The starting design was a nanobody modelled against the protein adenylyltransferase MntA from Thermococcus cleftensis, with its three CDR loops and part of its framework lying across helices, a strand and loops of the target. All structures and binding outcomes described here were computed, and none was measured.

Target sequence: MAMLTLEEIESILTAHKKELRERFGVREIGVFGSYVRGEAKEDSDVDILVDFEEIPSLLKFIELEEYLEALLGLRVDLVMKSSLKSGIAKTVLREVVYV

Starting design: EVKLVESGGGLVQPGGSLRLSCAASGFTFSDYAVGWYRQTPGKQRDLVADIFPNGYINYGDSVKGRFTISRDNTKNTVYLQMNSLKPEDTAVYYCAAGQIGLGSKYYWGQGTQVTVSS

Computed backbone of the complex, before any changes:
């Protein structure tokens, strides 16, 4: 898989925001982690923070993760905002770049 | 070393009740979404119910109002109370657990048979 820049990831996500909202109930979506810090390598996962209008079932959440992997051609580590542990939440929320 | 062990399945008459239990070990139970999925021969696994660490609950459409999921984090156990059982509820019921976050992992139990028959 070819490596993407943060700007390319943001562009792809923006282009699909309507389907993300309508099919998966996504209210907010953003990128954090190594891609935002400029530390990503060719085999790095893309860290994506998501928030929903209604929390999906576990299987629907997995389906969304797979959908994003197909869109980006990269491994995705999908994190639900409401599931962030207090110990890391401040760091993630400080660095996240919303689309 | 993760274990999910289902119990409480069996044969019951239509209109009856069963209570399923799933005992979990090998992970920090309170951090996981846990729940129940069921499968009949020739079909995909369907959502029955799951419950997230924050207490949010999803139910499958066909079981709403009849089944109740709960969790006890002190016993590392998730429960499914099944009331008003119908023959269509006959299936293998699987316990599932998933950690939503960095390094997400998903696990399944071996399943317990529920049979609703006269």
């Amino acid at each position: 898989m070819a490596m993407l820049t943060l700007e390319e990831i943001e562009s792809i996500l923006t282009a699909h925001k309507k389907e993300l909202r309508e099919r998966f109930g996504v209210r907010e979506i953003g990128v954090f982690g190594s891609y935002v810090r400029g530390e990503a390598k060719e085999d790095s996962d893309v860290d994506i923070l998501v928030d929903f209008e209604e929390i999906p079932s576990l299987l629907k959440f997995i389906e969304l993760e797979e959908y994003l992997e197909a869109l980006l051609g990269l491994r995705v580590d999908l994190v639900m905002k409401s599931s962030l542990k207090s110990g890391i939440a401040k760091t993630v929320l400080r660095e996240v770049v919303y689309v | 070393e993760v274990k999910l062990v289902e119990s409480g399945g069996g044969l019951v008459q239509p209109g009856g009740s069963l209570r399923l239990s799933c005992a979990a070990s090998g992970f920090t139970f309170s951090d996981y979404a846990v729940g129940w999925y069921r499968q009949t021969p020739g079909k995909q696994r369907d959502l029955v119910a799951d419950i997230f660490p924050n207490g949010y609950i999803n139910y499958g459409d066909s079981v709403k109002g009849r089944f109740t999921i709960s969790r006890d984090n002190t016993k590392n156990t998730v429960y499914l109370q099944m009331n008003s059982l119908k023959p269509e509820d006959t299936a293998v019921y699987y316990c599932a657990a998933g950690q939503i976050g960095l390094g997400s992992k998903y696990y399944w139990g071996q399943g317990t048979q529920v049979t609703v028959s006269s």

With each chain numbered sequentially, CDR2 and nearby framework residues lay along target Ile55 to Leu59. CDR3 covered target Phe61, Ile62 and the strand around Val79, while binder Asp31 in CDR1 formed a salt bridge with target Lys85.

## Candidate 1: Y56H+L102F

In CDR2, Tyr56 rested on target Ile55; in CDR3, Leu102 touched target Phe32 and Val79. The pair was predicted to stabilize the complex, and this candidate became the parent for further mutation. His56 added a hydrogen bond to the Ile55 backbone, and Phe102 extended to target Leu84 and Ile88. Fuller hydrophobic coverage probably helped, although neither mutation was tested alone.

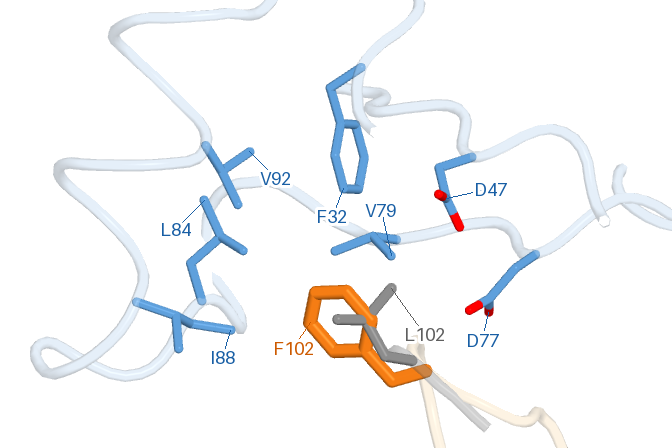
L102F near target Phe32, Val79, Leu84 and Ile88, with the old side chain gray, the new one orange and target residues blue. Only one of the repeated predictions is pictured each time, with dashes for its possible hydrogen bonds; the discussion ignores those that don't recur across predictions.

## Candidate 2: N58T

Framework Asn58 hydrogen-bonded to the backbone of target Pro56. The calculation disfavored its replacement. Thr58 lost that bond and only grazed target Ile55, and binder His56 lost its backbone bond too. Threonine was probably too short to reach.

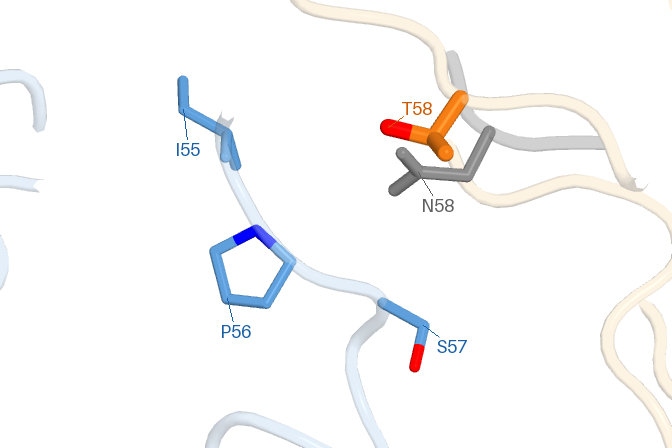
N58T beside target Ile55, Pro56 and Ser57.

## Candidate 3: D50I+F102V

Asp50 in CDR2 touched target Ser57 and bonded to the Leu58 backbone, while binder Phe102 covered target Phe32, Val79, Leu84 and Ile88. This candidate was predicted to bind far worse. It could not be placed reliably on the target, so contacts offered no explanation. Losing a hydrogen-bond acceptor, a large ring or both may have been responsible.

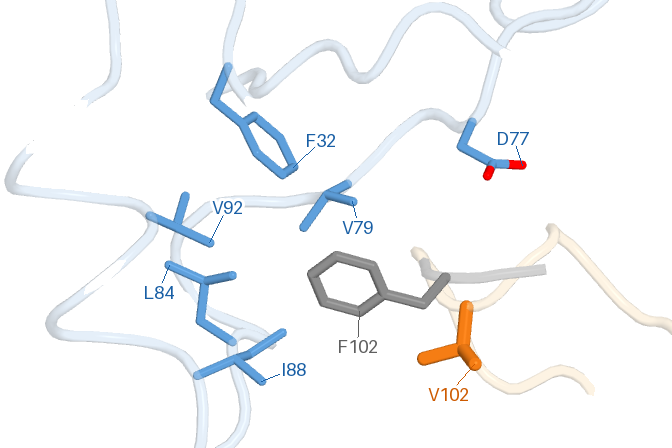
F102V with target Phe32, Val79, Leu84 and Ile88.

## Candidate 4: F52R+H56Y

Phe52 in CDR2 lay against target Ile55, Ser57 and Met80, and binder His56 bonded to the Ile55 backbone. The mutations were predicted to destabilize the complex greatly. Arg52 bonded to the target Pro56 backbone but gave up the ring's packing, Tyr56 kept only its packing, and the salt bridge to target Lys85 disappeared. A charged side chain probably suited this largely nonpolar patch poorly, though the reversion at 56 may have contributed.

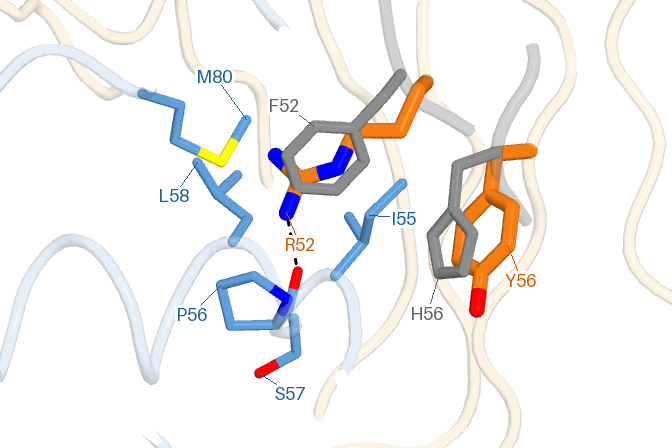
F52R+H56Y near target Ile55, Pro56 and Met80.

## Candidate 5: F102I

Binder Phe102 spanned the target's hydrophobic patch around Val79 and Ile88. With isoleucine there, predicted binding was worse than the parent's. Ile102 left the patch and merely brushed target Asp77, suggesting that size and shape mattered as well as hydrophobicity.

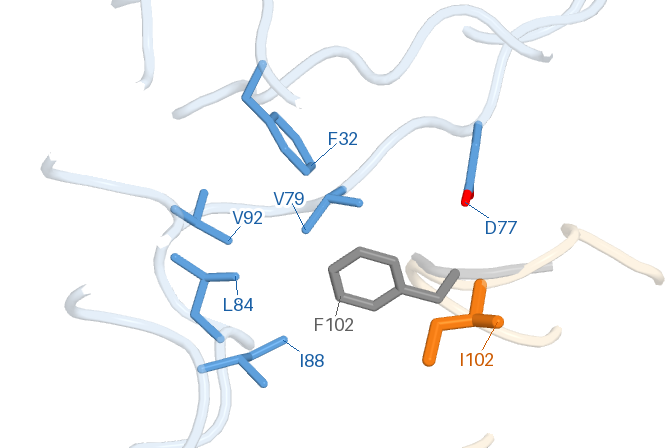
F102I with target Asp77, Val79 and Ile88.

## Candidate 6: F52Y+I100L

Binder Phe52 contacted target Ile55, Ser57 and Met80, and Ile100 in CDR3 leaned on target Phe61. The combination was disfavored by the calculation. Tyr52 bonded to the target Pro56 backbone and Leu100 reached target Met80 and Ser83, but binder Gly101 and Gly103 lost their bonds to target Leu78 and Asp77. That rearrangement of CDR3 may have outweighed the gains.

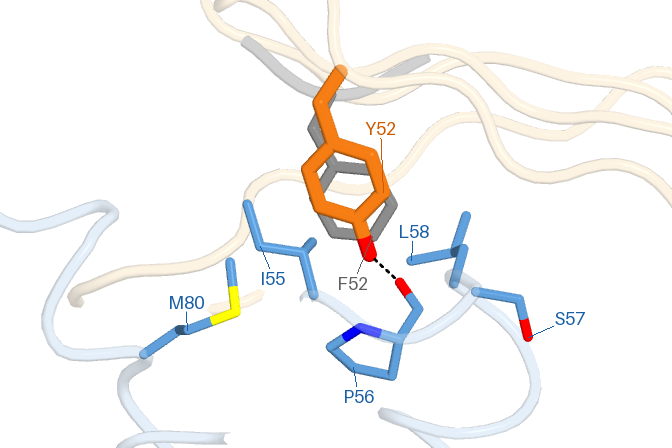
F52Y beside target Ile55, Pro56 and Met80.

## Candidate 7: I100L

Binder Ile100, which sat against target Phe61, was next mutated alone. Predicted binding was essentially unchanged, and the parent was retained. Leucine made the same contact, so the two isomers appeared interchangeable in this background.

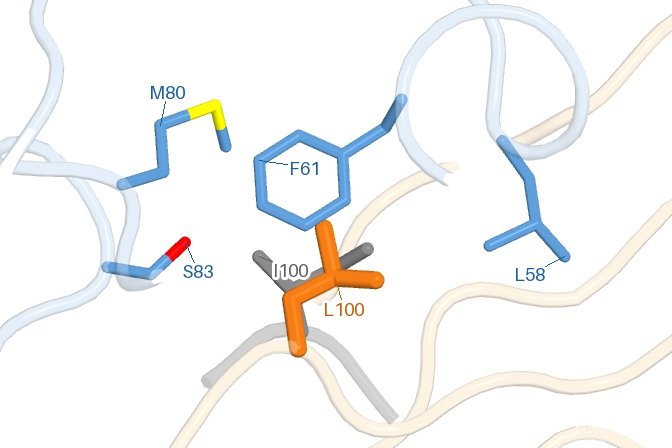
I100L near target Phe61 and Met80.

## Candidate 8: F52Q+G103K

The binder's Phe52 ring met target Ile55, Ser57 and Met80, while the Gly103 backbone in CDR3 bonded to target Asp77. The candidate was predicted to bind worse. Lys103 gained a salt bridge with target Asp45, but Gln52 traded the ring's packing for a bond to the target Pro56 backbone, and binder His56 and Asn58 lost their hydrogen bonds. The new polar contacts apparently did not make up for those losses.

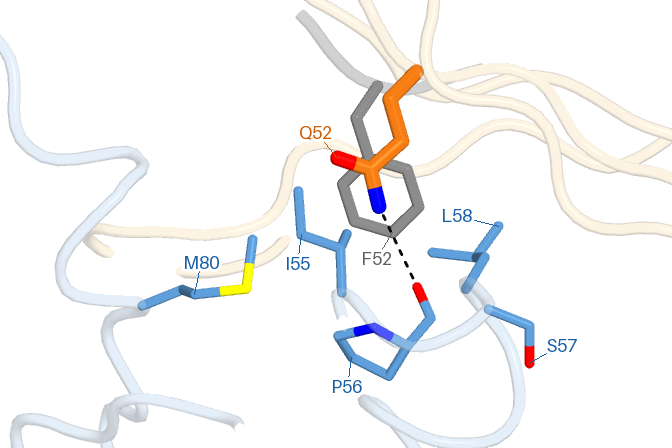
F52Q with target Ile55, Pro56 and Met80.

## Candidate 9: A33V

Ala33 in CDR1 made only glancing contact with target Leu58. The calculation was indifferent to this mutation, which was not kept. Val33 packed against Leu58, but lost contacts elsewhere, including the bond from binder Tyr37 to that residue's backbone, may have cancelled the benefit.

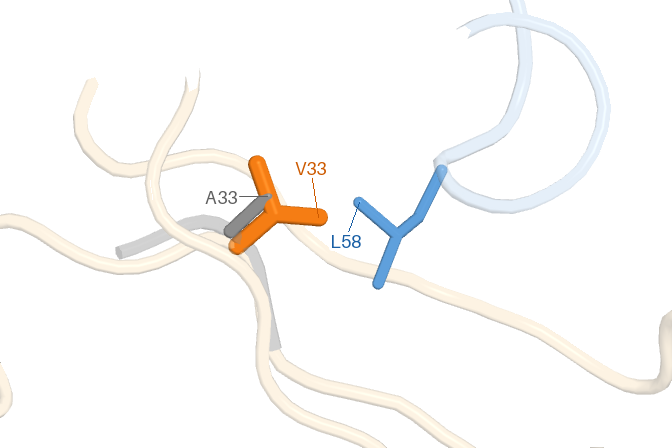
A33V beside target Leu58.

## Candidate 10: F52W

The parent's Phe52 still rested on target Ile55, Ser57 and Met80. Tryptophan was predicted to stabilize the complex slightly and was carried forward. Trp52 retained Ile55 and Met80, reached target Phe61 and bonded to the target Pro56 backbone. The indole probably helped by supplying a hydrogen-bond donor within a larger nonpolar surface.

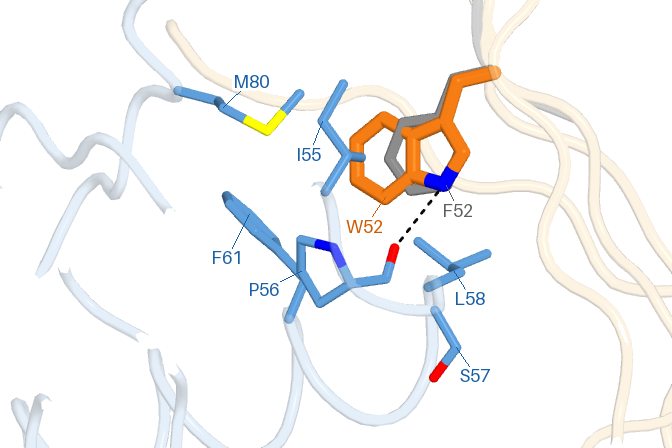
F52W among target Ile55, Pro56, Phe61 and Met80.

## Candidate 11: S104N

Ser104 in CDR3 scarcely reached target Glu65, Asp77 and Leu78. The mutant was predicted to bind slightly better and became the parent. Asn104 hydrogen-bonded to Glu65 and the Leu78 backbone, presumably because its longer side chain closed the gap. Binder Gly101 lost its own bond to Leu78, which may have limited the gain.

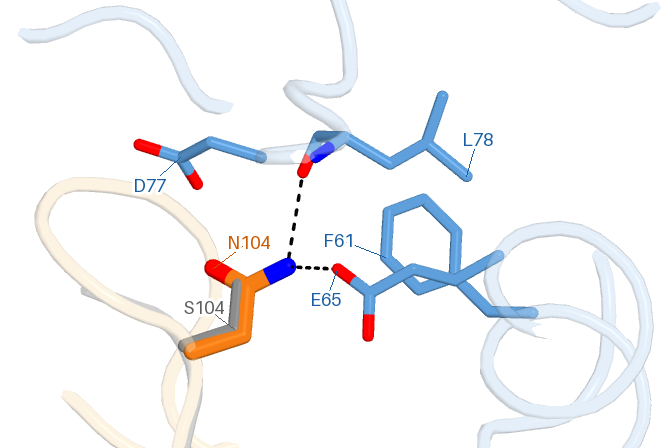
S104N near target Glu65, Asp77 and Leu78.

## Candidate 12: G103H

In this parent, Gly103 only skimmed target Asp77. Histidine left the computed stability about the same and was not adopted. His103 bonded to Asp77 through its backbone, so the added side chain seemed to contribute little.

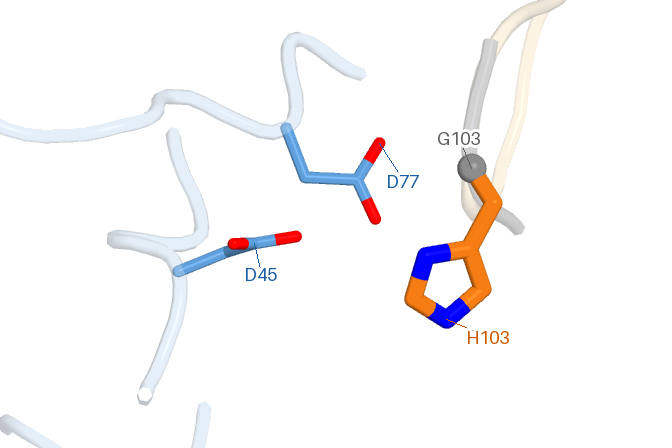
G103H with target Asp45 and Asp77.

## Candidate 13: W52Y+G103H

Binder Trp52 covered target Ile55, Phe61 and Met80 and bonded to the Pro56 backbone, while binder Gly103 lay just within reach of target Asp77. Together the mutations were predicted to destabilize the complex. Tyr52 bonded along the target backbone from Pro56 to Leu58, and His103 to target Asp45, Glu69 and Val76. However, Tyr52 missed Phe61, and binder Phe102 and Asn104 lost target Ile88 and Glu65, respectively. The displaced contacts may have been worth more than the new ones.

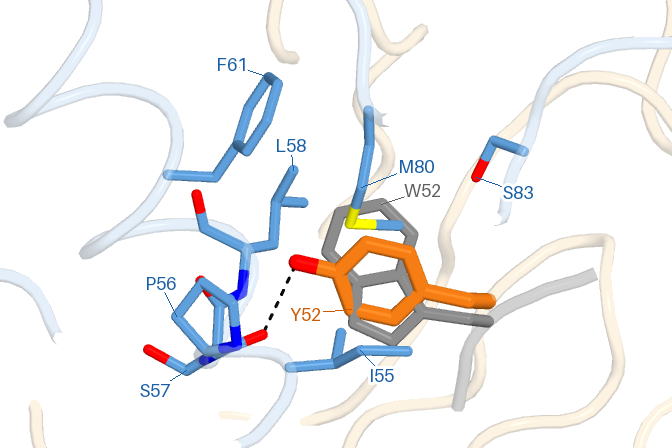
W52Y beside target Pro56, Ser57, Leu58 and Phe61.

## Candidate 14: W52Y+I100L

Binder Trp52 and Ile100 both touched target Phe61. The calculation disfavored changing them together. Tyr52 lost Phe61 but added a bond to the target Leu58 backbone, and Leu100 gained target Met80. These contacts did not readily explain the result, although the same pairing of tyrosine and leucine had been disfavored in candidate 6.

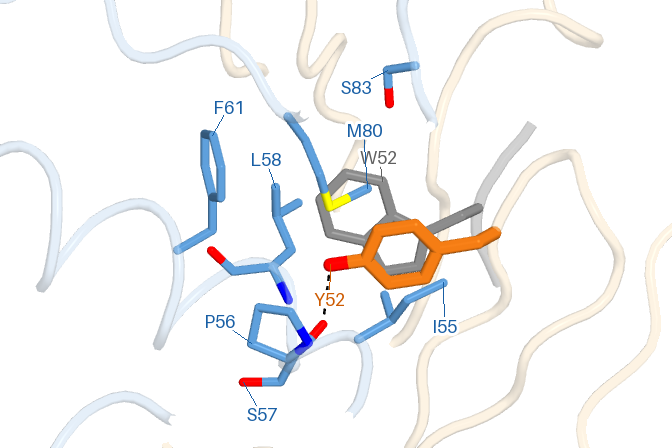
W52Y near target Leu58, Phe61 and Met80.

## Candidate 15: W52Y

Binder Trp52, set against target Ile55, Phe61 and Met80, was replaced on its own. Predicted binding stayed about level, and the parent was kept. Tyr52 lost Phe61 but preserved the other packing and the bond to the target Pro56 backbone. Tyrosine alone therefore seemed tolerated, implying that the penalties in candidates 13 and 14 depended on the accompanying mutations.

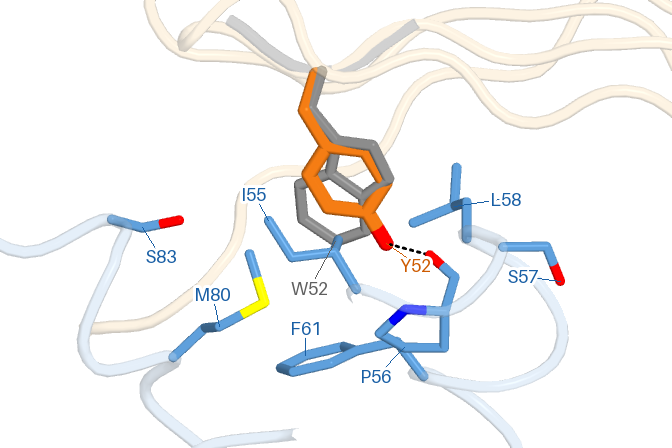
W52Y with target Ile55, Pro56, Phe61 and Met80.

## Final design and target preferences

The best design was candidate 11, carrying F52W+Y56H+L102F+S104N. It was predicted to bind far better than the starting design, with moderate confidence in the modelled interface.

Final design: EVKLVESGGGLVQPGGSLRLSCAASGFTFSDYAVGWYRQTPGKQRDLVADIWPNGHINYGDSVKGRFTISRDNTKNTVYLQMNSLKPEDTAVYYCAAGQIGFGNKYYWGQGTQVTVSS

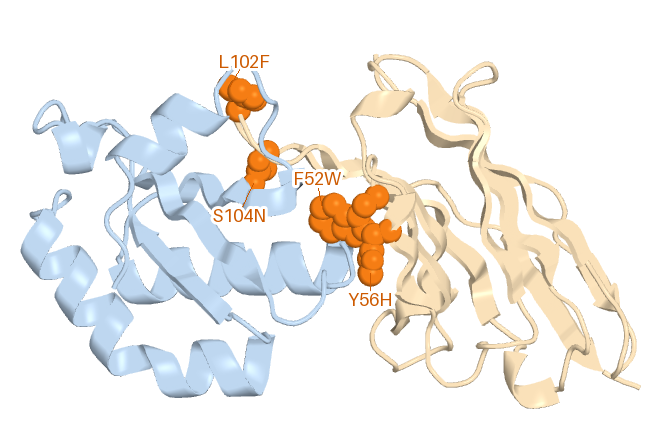
The final complex, with the target pale blue, the binder pale orange and side chains that differ from the start as orange spheres.

The predictions favored aromatic residues on the target's hydrophobic patches: tryptophan, or comparably tyrosine, at binder position 52 against Ile55 and Met80, and phenylalanine at 102, which finally rested on Ile88. Around these, they favored polar side chains able to reach the target backbone, namely binder Asp50, His56 and Asn58 along Ile55 to Leu58, and Asn104 at Leu78. Binder Tyr37, Tyr106, Trp108 and an aliphatic residue at 100 covered the target helix from Leu58 to Ile62, while Asp31 paired with target Lys85.

The calculations argued against smaller, β-branched residues at binder positions 58 and 102, and against combinations that removed Asp50 or the ring at 52. Extra hydrogen bonds did not reliably offset lost packing, and mutations that were neutral separately could be disfavored together.